# Side-chain preferences of a nanobody designed against a Bacillus GTP pyrophosphokinase

The starting design is a nanobody that sits across helices and connecting loops of a Bacillus GTP pyrophosphokinase, using all three complementarity-determining regions (CDRs) and part of its framework. All structures and binding outcomes here are computational predictions, not experimental measurements.

Target sequence: MTKEIVQIVKEEIKKAEGYPLLQKAIQIAFEAHEGQTDKGGNPYILHPLHVMNQLEMIDEKIVGVLHDTKEDAGLTDEFFRSEGFPERIIQGIDSVTRRHDETYMGFIKRSSKDKLGHKVKKEDILHNMDSSRIPVITEEHVSLQKRYQKGLDFLNQAEGMKLE

Starting design: DVQLVESGGGLVQPGGSLRLSCAASGFTSEVNSMGWFRQAPGKEREFIGAIVWRNGRTFYAVSVKGRFTISRDNSKNTLYLQMNSLRPEDTAVYYCAAAKRLVGTKTNYDYWGQGTLVTVSS

The two are predicted to dock like this:
Amino acid sequence: MTKEIVQIVKEEIKKAEGYPLLQKAIQIAFEAHEGQTDKGGNPYILHPLHVMNQLEMIDEKIVGVLHDTKEDAGLTDEFFRSEGFPERIIQGIDSVTRRHDETYMGFIKRSSKDKLGHKVKKEDILHNMDSSRIPVITEEHVSLQKRYQKGLDFLNQAEGMKLE
Amino acid sequence: DVQLVESGGGLVQPGGSLRLSCAASGFTSEVNSMGWFRQAPGKEREFIGAIVWRNGRTFYAVSVKGRFTISRDNSKNTLYLQMNSLRPEDTAVYYCAAAKRLVGTKTNYDYWGQGTLVTVSS
Repeated sequence: MTKEIVQIVKEEIKKAEGYPLLQKAIQIAFEAHEGQTDKGGNPYILHPLHVMNQLEMIDEKIVGVLHDTKEDAGLTDEFFRSEGFPERIIQGIDSVTRRHDETYMGFIKRSSKDKLGHKVKKEDILHNMDSSRIPVITEEHVSLQKRYQKGLDFLNQAEGMKLE
Repeated sequence: DVQLVESGGGLVQPGGSLRLSCAASGFTSEVNSMGWFRQAPGKEREFIGAIVWRNGRTFYAVSVKGRFTISRDNSKNTLYLQMNSLRPEDTAVYYCAAAKRLVGTKTNYDYWGQGTLVTVSS
């Protein structure tokens, strides 16, 4: 596990040459998610990296790769600030971090109001819906698919209503 | 509920070292991370560093990186802060904190100790 994952992360950092904050974000995400696995038993870091790689703008990539670090590792706004991330990035990560007493659709609505959060949350949902990541499809996965579809539909509808 | 008690504070000369401890009781699998903060008189509470409880990875504020080290003893549910090369500006009350899984957008630490005073003076 560690050998292949370390090499993948090194290649992603190399691809981010010229963008020090993105390189830093990738390293932070790798360290924060080390030892964590997804529902399919895969190293969890592969999910944030996938989300990052679906996004085009550097700020979107940074939020994408860091989007679960508050929820899964307890990293904080103070930490991100001390590392030199600007407030727009910190707000973006916050917009895609679910709050304790928040309903799923309330969370999706809140994420959609942040420019970075909307794009990141859409790619997060799309990757979570990818059944090829699960060797055996469970009833839990099927139930989550319905919730994810509702979230995705809302985000797509909200995009169609925005003025460019 | 998680309860946190800091110890090990005291008076130390500039250039000296001190090790703080934070004993956690009631510790549960719901804790995501623990961290250290400090507050000097008349200043805002400052983040020092954190440890991800699942994997032991540590993260530090730039102001202390290289001088301070966070470690833990899982068997005793104890967090440590080793402070080296201390300076007068490190004088503060030092707080241990713990964050639960599924924290919100505010400062994420749900549990705080009462603090231990560190004074760096000649």

Numbering is sequential along each chain, rather than by an antibody scheme. CDR2 meets the target from Glu31 to Gln36 and places its own Phe59 against a hydrophobic patch. CDR1 lies over target Glu71 to Gly74, CDR3 reaches target Glu71, Thr76 and Arg99, and framework phenylalanines rest on target Glu78 and Phe79. Each variant is made from, and compared with, the best design so far, called the incumbent.

## Leu102→Asn + Gly104→Gln

In CDR3, Leu102 rests against target Glu71, while Gly104 grazes target Lys70 and Arg99. The variant is a far poorer predicted binder and cannot be placed reliably on the target. Lost packing or reduced loop flexibility could be responsible, but the mutations cannot be judged separately.

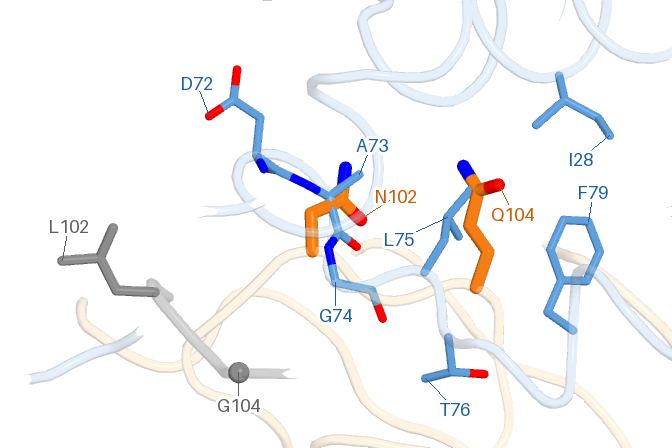
Leu102→Asn + Gly104→Gln laid onto the incumbent's pose, with old side chains gray, new ones orange and target residues, including Asp72 to Thr76, blue. Dashes in these pictures mark polar contacts in a single prediction; the text follows the consensus of the predictions, so the two can differ.

## Asn32→Tyr

Asn32 in CDR1 hydrogen-bonds to the backbone of target Glu71 and lies against target Ala73 and Gly74. With tyrosine, predicted affinity decreases and the binding geometry becomes uncertain. The ring may be too bulky so close to the target's main chain.

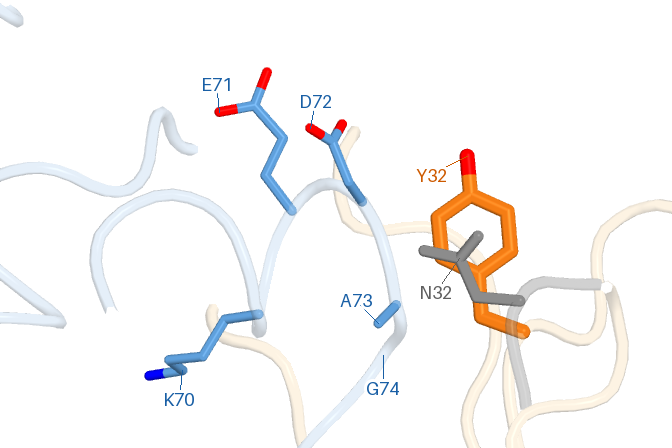
Asn32→Tyr beside target Lys70 to Gly74.

## Arg54→Phe + Asn108→His

Arg54 in CDR2 hydrogen-bonds to target Gln36 and the backbone of target Ala32 and Glu34, while Asn108 in CDR3 touches target Thr76. The variant is expected to be a much weaker binder, with no dependable placement. Phenylalanine cannot donate arginine's hydrogen bonds, a plausible cause, although the histidine may contribute.

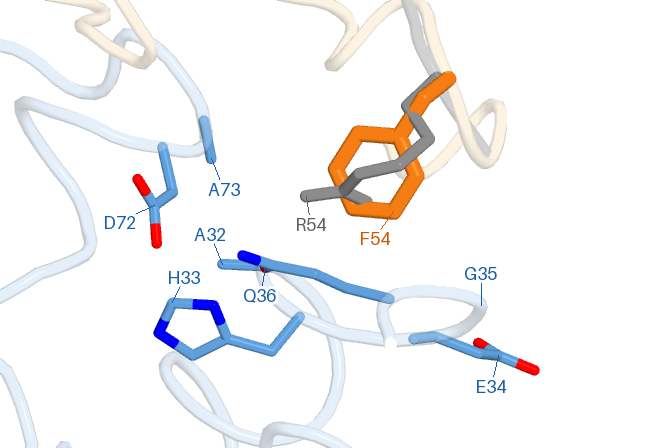
Arg54→Phe laid onto the incumbent's pose, near target Ala32 to Gln36.

## Asn55→Lys

Asn55 in CDR2 hydrogen-bonds to the target backbone at Glu31, Ala32 and Glu34. Predicted affinity decreases sharply, and the pose is unresolved. Although lysine complements the nearby glutamates in charge, it is probably too long to reproduce the short amide's bonds.

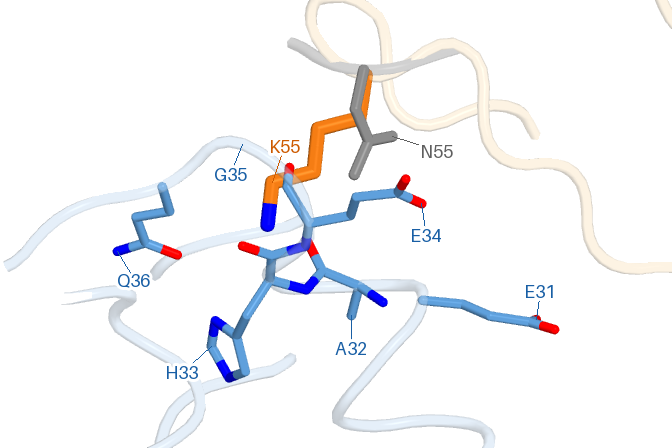
Asn55→Lys superimposed on the incumbent's pose, beside target Glu31 to Gln36.

## Asn32→Thr

Threonine replaces the CDR1 asparagine that bonds to the backbone of target Glu71. This variant is expected to be a much stronger binder and becomes the incumbent.

Thr32 only brushes target Glu71, Asp72 and Gly74, but contacts change around it. Binder Arg101 gains a salt bridge to target Asp72, and binder Asn108 a hydrogen bond to the backbone of target Lys70. Binder Ser33 leaves target Gly74 for the backbone of Ala73, while binder Asn55 loses its bond to target Ala32. The compact threonine probably helps by letting neighbouring loops settle differently.

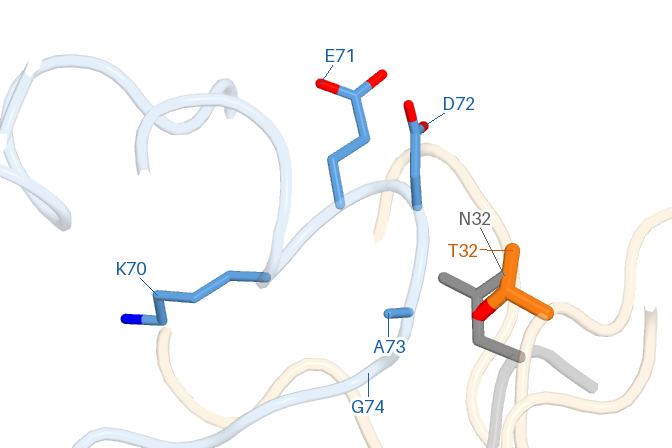
Asn32→Thr beside target Lys70 to Gly74.

## Arg54→Leu + Asn55→Ser

Between them, these CDR2 residues hydrogen-bond to the backbone of target Glu31, Ala32 and Glu34. The variant is a far poorer predicted binder and has no well-defined pose. Leucine's side chain offers no hydrogen bonds and serine may not reach, so either could loosen the hold on this segment.

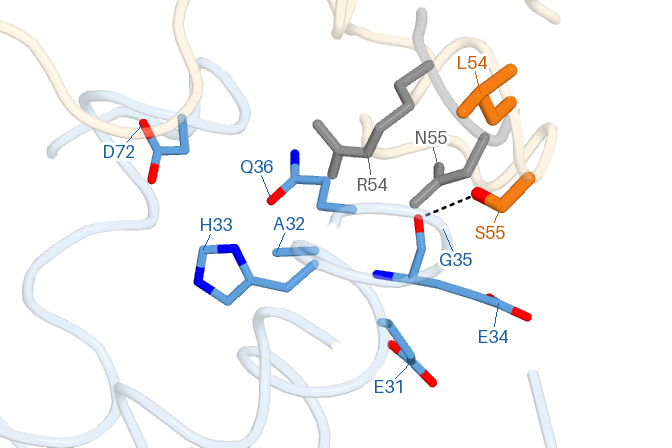
Arg54→Leu + Asn55→Ser with target Glu31 to Gln36 and Asp72.

## Val103→Ser

Val103 in CDR3 makes only glancing contact with target His100. Predicted affinity is essentially unchanged, and the incumbent stays. Ser103 forms a backbone-to-backbone hydrogen bond with that histidine, and binder Arg54 gains a bond to the backbone of target Asp72. Additional hydrogen bonds need not improve a design, perhaps because they replace bonds to water.

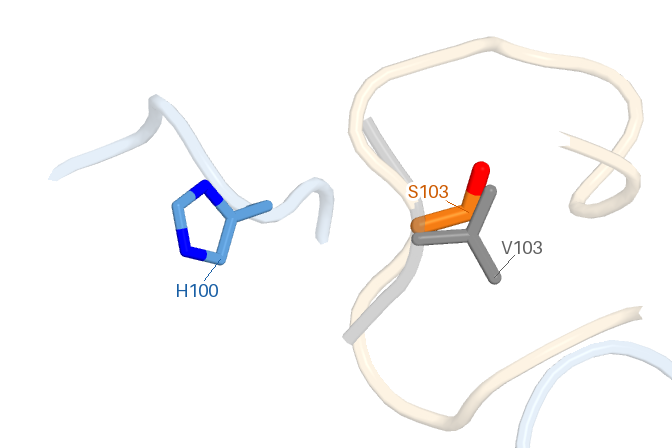
Val103→Ser next to target His100.

## Arg57→Leu

Arg57 in CDR2 lies against target Glu31 and forms salt bridges with both it and target Glu34. With leucine, predicted affinity decreases greatly. Leu57 still touches Glu31, but both bridges disappear, binder Phe59 loses contact with target Ile28 and Glu31, and binder Ser33 loses its hydrogen bond. New contacts from binder Arg54, Leu102 and Asn108 apparently cannot offset the missing charge.

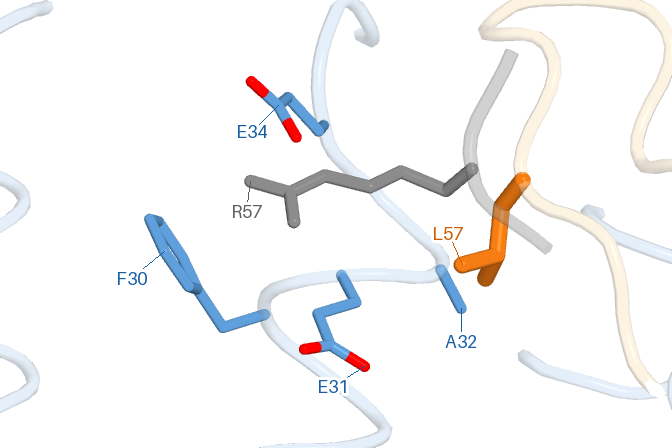
Arg57→Leu facing target Glu31 and Glu34.

## Asn55→Tyr + Gly104→Lys

Binder Asn55 bonds to the backbone of target Glu31 and Glu34, and binder Gly104 just reaches target His100. The variant is expected to be a far weaker binder, and its position on the target is uncertain. Tyrosine may fit the asparagine's site as badly as lysine seems to, although replacing the flexible glycine could also matter.

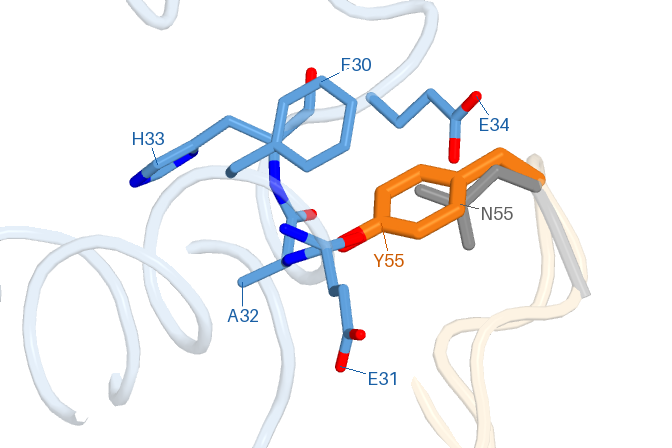
Asn55→Tyr laid onto the incumbent's pose, near target Phe30 to Glu34.

## Lys106→Gly

Lys106 in CDR3 rests against target Arg99, bringing two positive charges close together. The glycine variant is a much poorer predicted binder, without a reliable pose. Any relief from repulsion seems outweighed by lost packing or a more mobile loop.

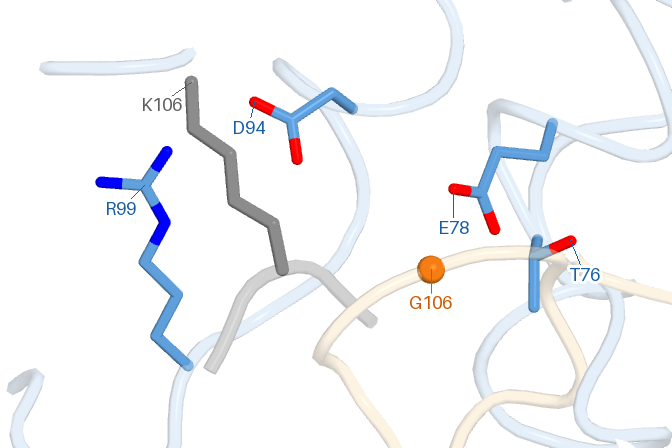
Lys106→Gly superimposed on the incumbent's pose, with target Thr76, Glu78, Asp94 and Arg99.

## Arg57→Val

Valine replaces the arginine that pairs with target Glu31 and Glu34. Predicted affinity decreases steeply. Like leucine, valine keeps contact with Glu31 but forms no salt bridge, and binder Ser33 again loses its bond to target Ala73. Together, the two variants suggest that this acidic site needs positive charge as well as packing.

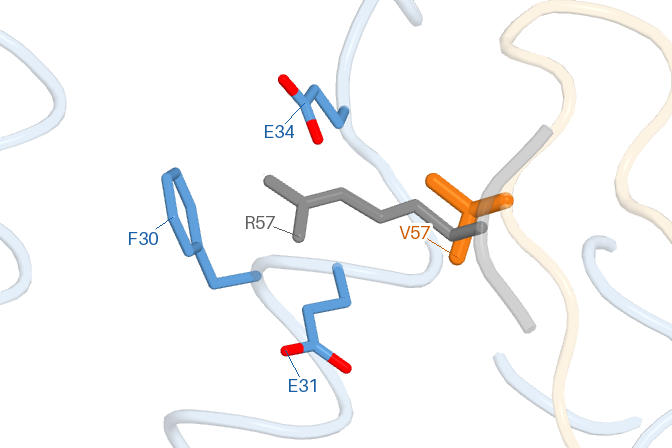
Arg57→Val facing target Phe30, Glu31 and Glu34.

## Ser33→Asp

Ser33 in CDR1 hydrogen-bonds to the backbone of target Ala73. With aspartate, the design is expected to be a much weaker binder and cannot be positioned with confidence. A carboxylate is probably unwelcome against backbone carbonyls, where it would shed water without finding a partner.

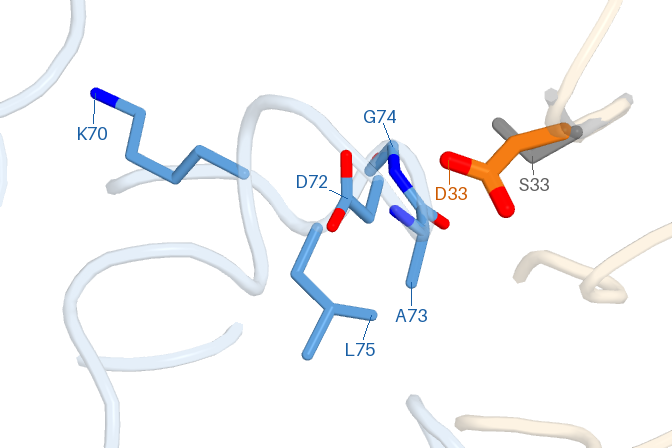
Ser33→Asp laid onto the incumbent's pose, beside target Asp72 to Leu75.

## Lys106→His

Histidine replaces the lysine lying along target Arg99. The result is a far poorer predicted binder. His106 only skims target Lys70, Thr97 and Arg99, and binder Asn108 and Tyr109 lose their bonds to the target backbone. Binder Ser33 shifts back to target Gly74, and binder Phe37 regains target Glu78. As with glycine, the outcome suggests that lysine's long chain helps seat CDR3.

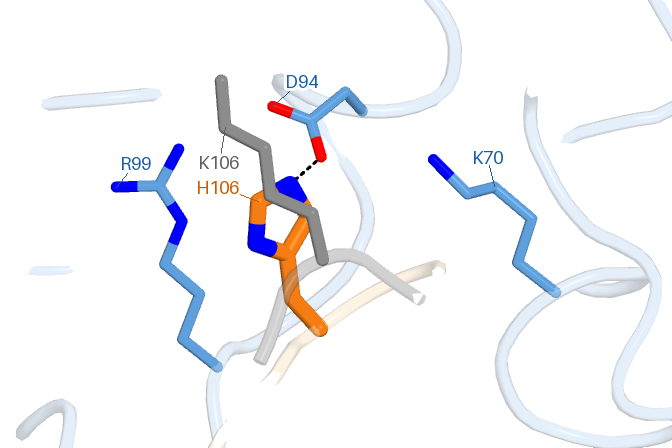
Lys106→His among target Lys70, Asp94 and Arg99.

## Asn108→Pro

Asn108 in CDR3 hydrogen-bonds to the backbone of target Lys70. Predicted affinity increases, and the proline variant becomes the incumbent. Pro108 gives up that bond and lies against target Gly74, while binder Val103 gains contact with target Thr97. The ring may fit well over the glycine, which has no side chain, and may also stiffen CDR3 in a suitable shape.

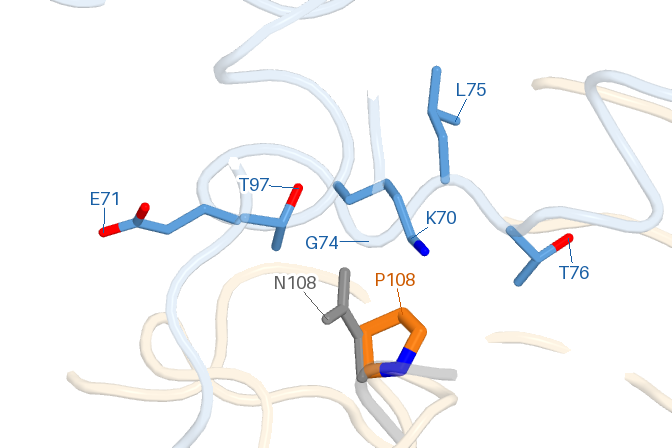
Asn108→Pro near target Lys70 and Gly74 to Thr76.

## Ser33→Lys

Lysine replaces the serine bonded to the backbone of target Ala73. Predicted affinity decreases markedly, leaving no trustworthy pose. Since both charges fare badly here, the likely problem is size or the burial of any charge.

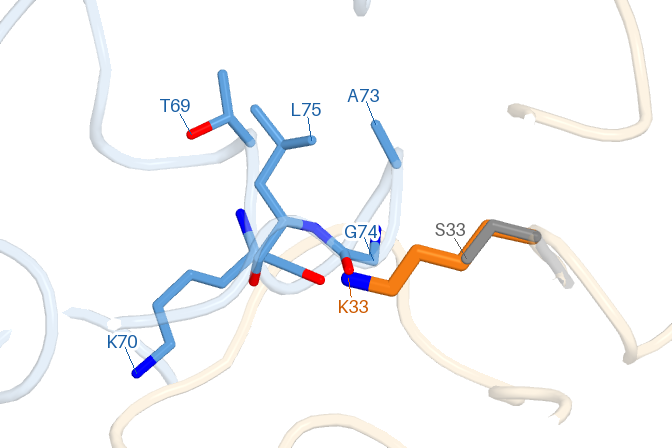
Ser33→Lys superimposed on the incumbent's pose, beside target Ala73 to Leu75.

## Phe59→Ala

Phe59 in CDR2 covers target Ile28, Glu31, Ala32, Leu75 and Phe79. The alanine variant is expected to be a far weaker binder, and its placement is ambiguous. A methyl group presumably cannot fill this largely hydrophobic patch, where the ring spans two segments of the target.

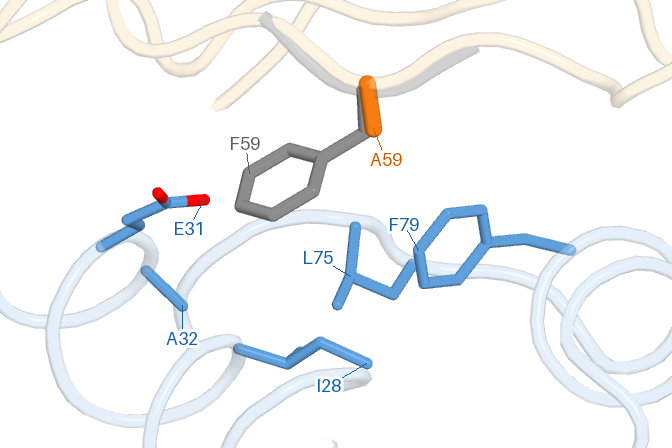
Phe59→Ala laid onto the incumbent's pose, with target Ile28, Glu31, Ala32, Leu75 and Phe79.

## Ser33→Ala + Val103→Ser

Binder Ser33 bonds to the backbone of target Ala73, while binder Val103 now touches target Thr97 and shares a backbone hydrogen bond with target His100. The variant is a better predicted binder and becomes the incumbent.

Ala33 lightly touches target Ala73 and Gly74, and Ser103 keeps the backbone bond but leaves Thr97. These contacts do not explain the gain. The earlier neutral result for Val103→Ser points toward the alanine, but it comes from a design lacking Pro108, so neither mutation can be credited alone.

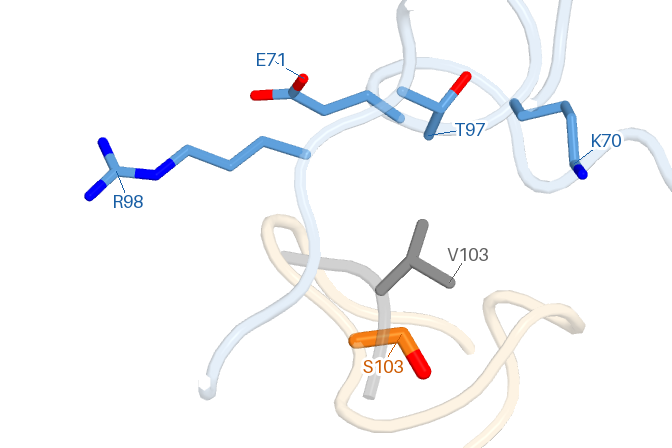
Val103→Ser with target Lys70, Glu71, Thr97 and Arg98.

## Asn55→Arg + Arg57→Tyr

Binder Asn55 bonds to the backbone of target Glu31 and Glu34, while binder Arg57 pairs with their side chains. Predicted affinity decreases, and the incumbent stays. Arg55 rests on target Glu34 and Gly35, and Tyr57 on target Glu31, but the hydrogen bonds and salt bridges are gone. The placement of the positive charge appears to matter, beyond its presence in the loop.

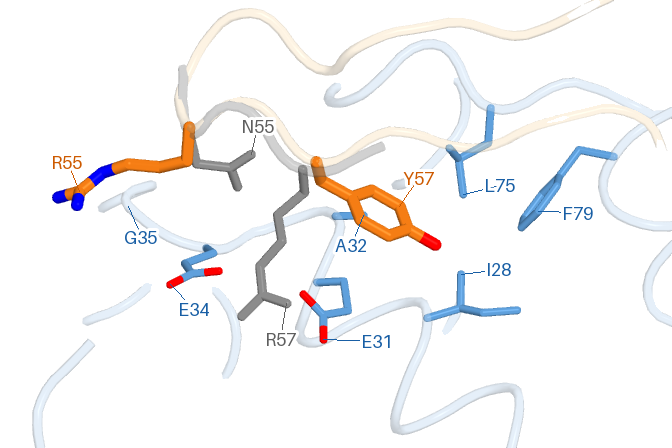
Asn55→Arg + Arg57→Tyr near target Glu31, Glu34 and Gly35.

## The resulting design and the target's preferences

The best design overall carries Asn32→Thr + Ser33→Ala + Val103→Ser + Asn108→Pro. It is a far better predicted binder than the starting design, and its interface is modelled with confidence.

Final design: DVQLVESGGGLVQPGGSLRLSCAASGFTSEVTAMGWFRQAPGKEREFIGAIVWRNGRTFYAVSVKGRFTISRDNSKNTLYLQMNSLRPEDTAVYYCAAAKRLSGTKTPYDYWGQGTLVTVSS

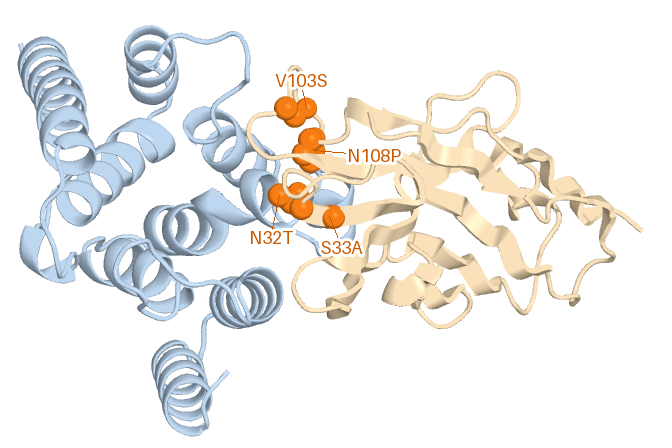
The whole final complex, with the target pale blue, the binder pale orange and side chains that differ from the start as orange spheres.

The predictions favor keeping the CDR2 contacts intact. Binder Arg54 and Asn55 supply hydrogen bonds to the target backbone between Glu31 and Glu34, binder Arg57 supplies positive charge for those two glutamates, and binder Phe59 supplies a large hydrophobic ring for the patch around target Ile28, Leu75 and Phe79. The evidence for Arg54 is less direct, since it changes only alongside other mutations.

Facing target Glu71 to Gly74, the predictions favor compact, uncharged binder residues: threonine at 32, alanine at 33 (tested together with Ser103) and proline at 108. Elsewhere in CDR3, Arg101 pairs with target Asp72, position 103 accepts valine or serine, and position 106 does best with lysine despite the nearby target Arg99. The predictions disfavor a bulky ring at 32, charge at 33, long side chains at 55, hydrophobic replacements at 57, and truncation at 59 or 106.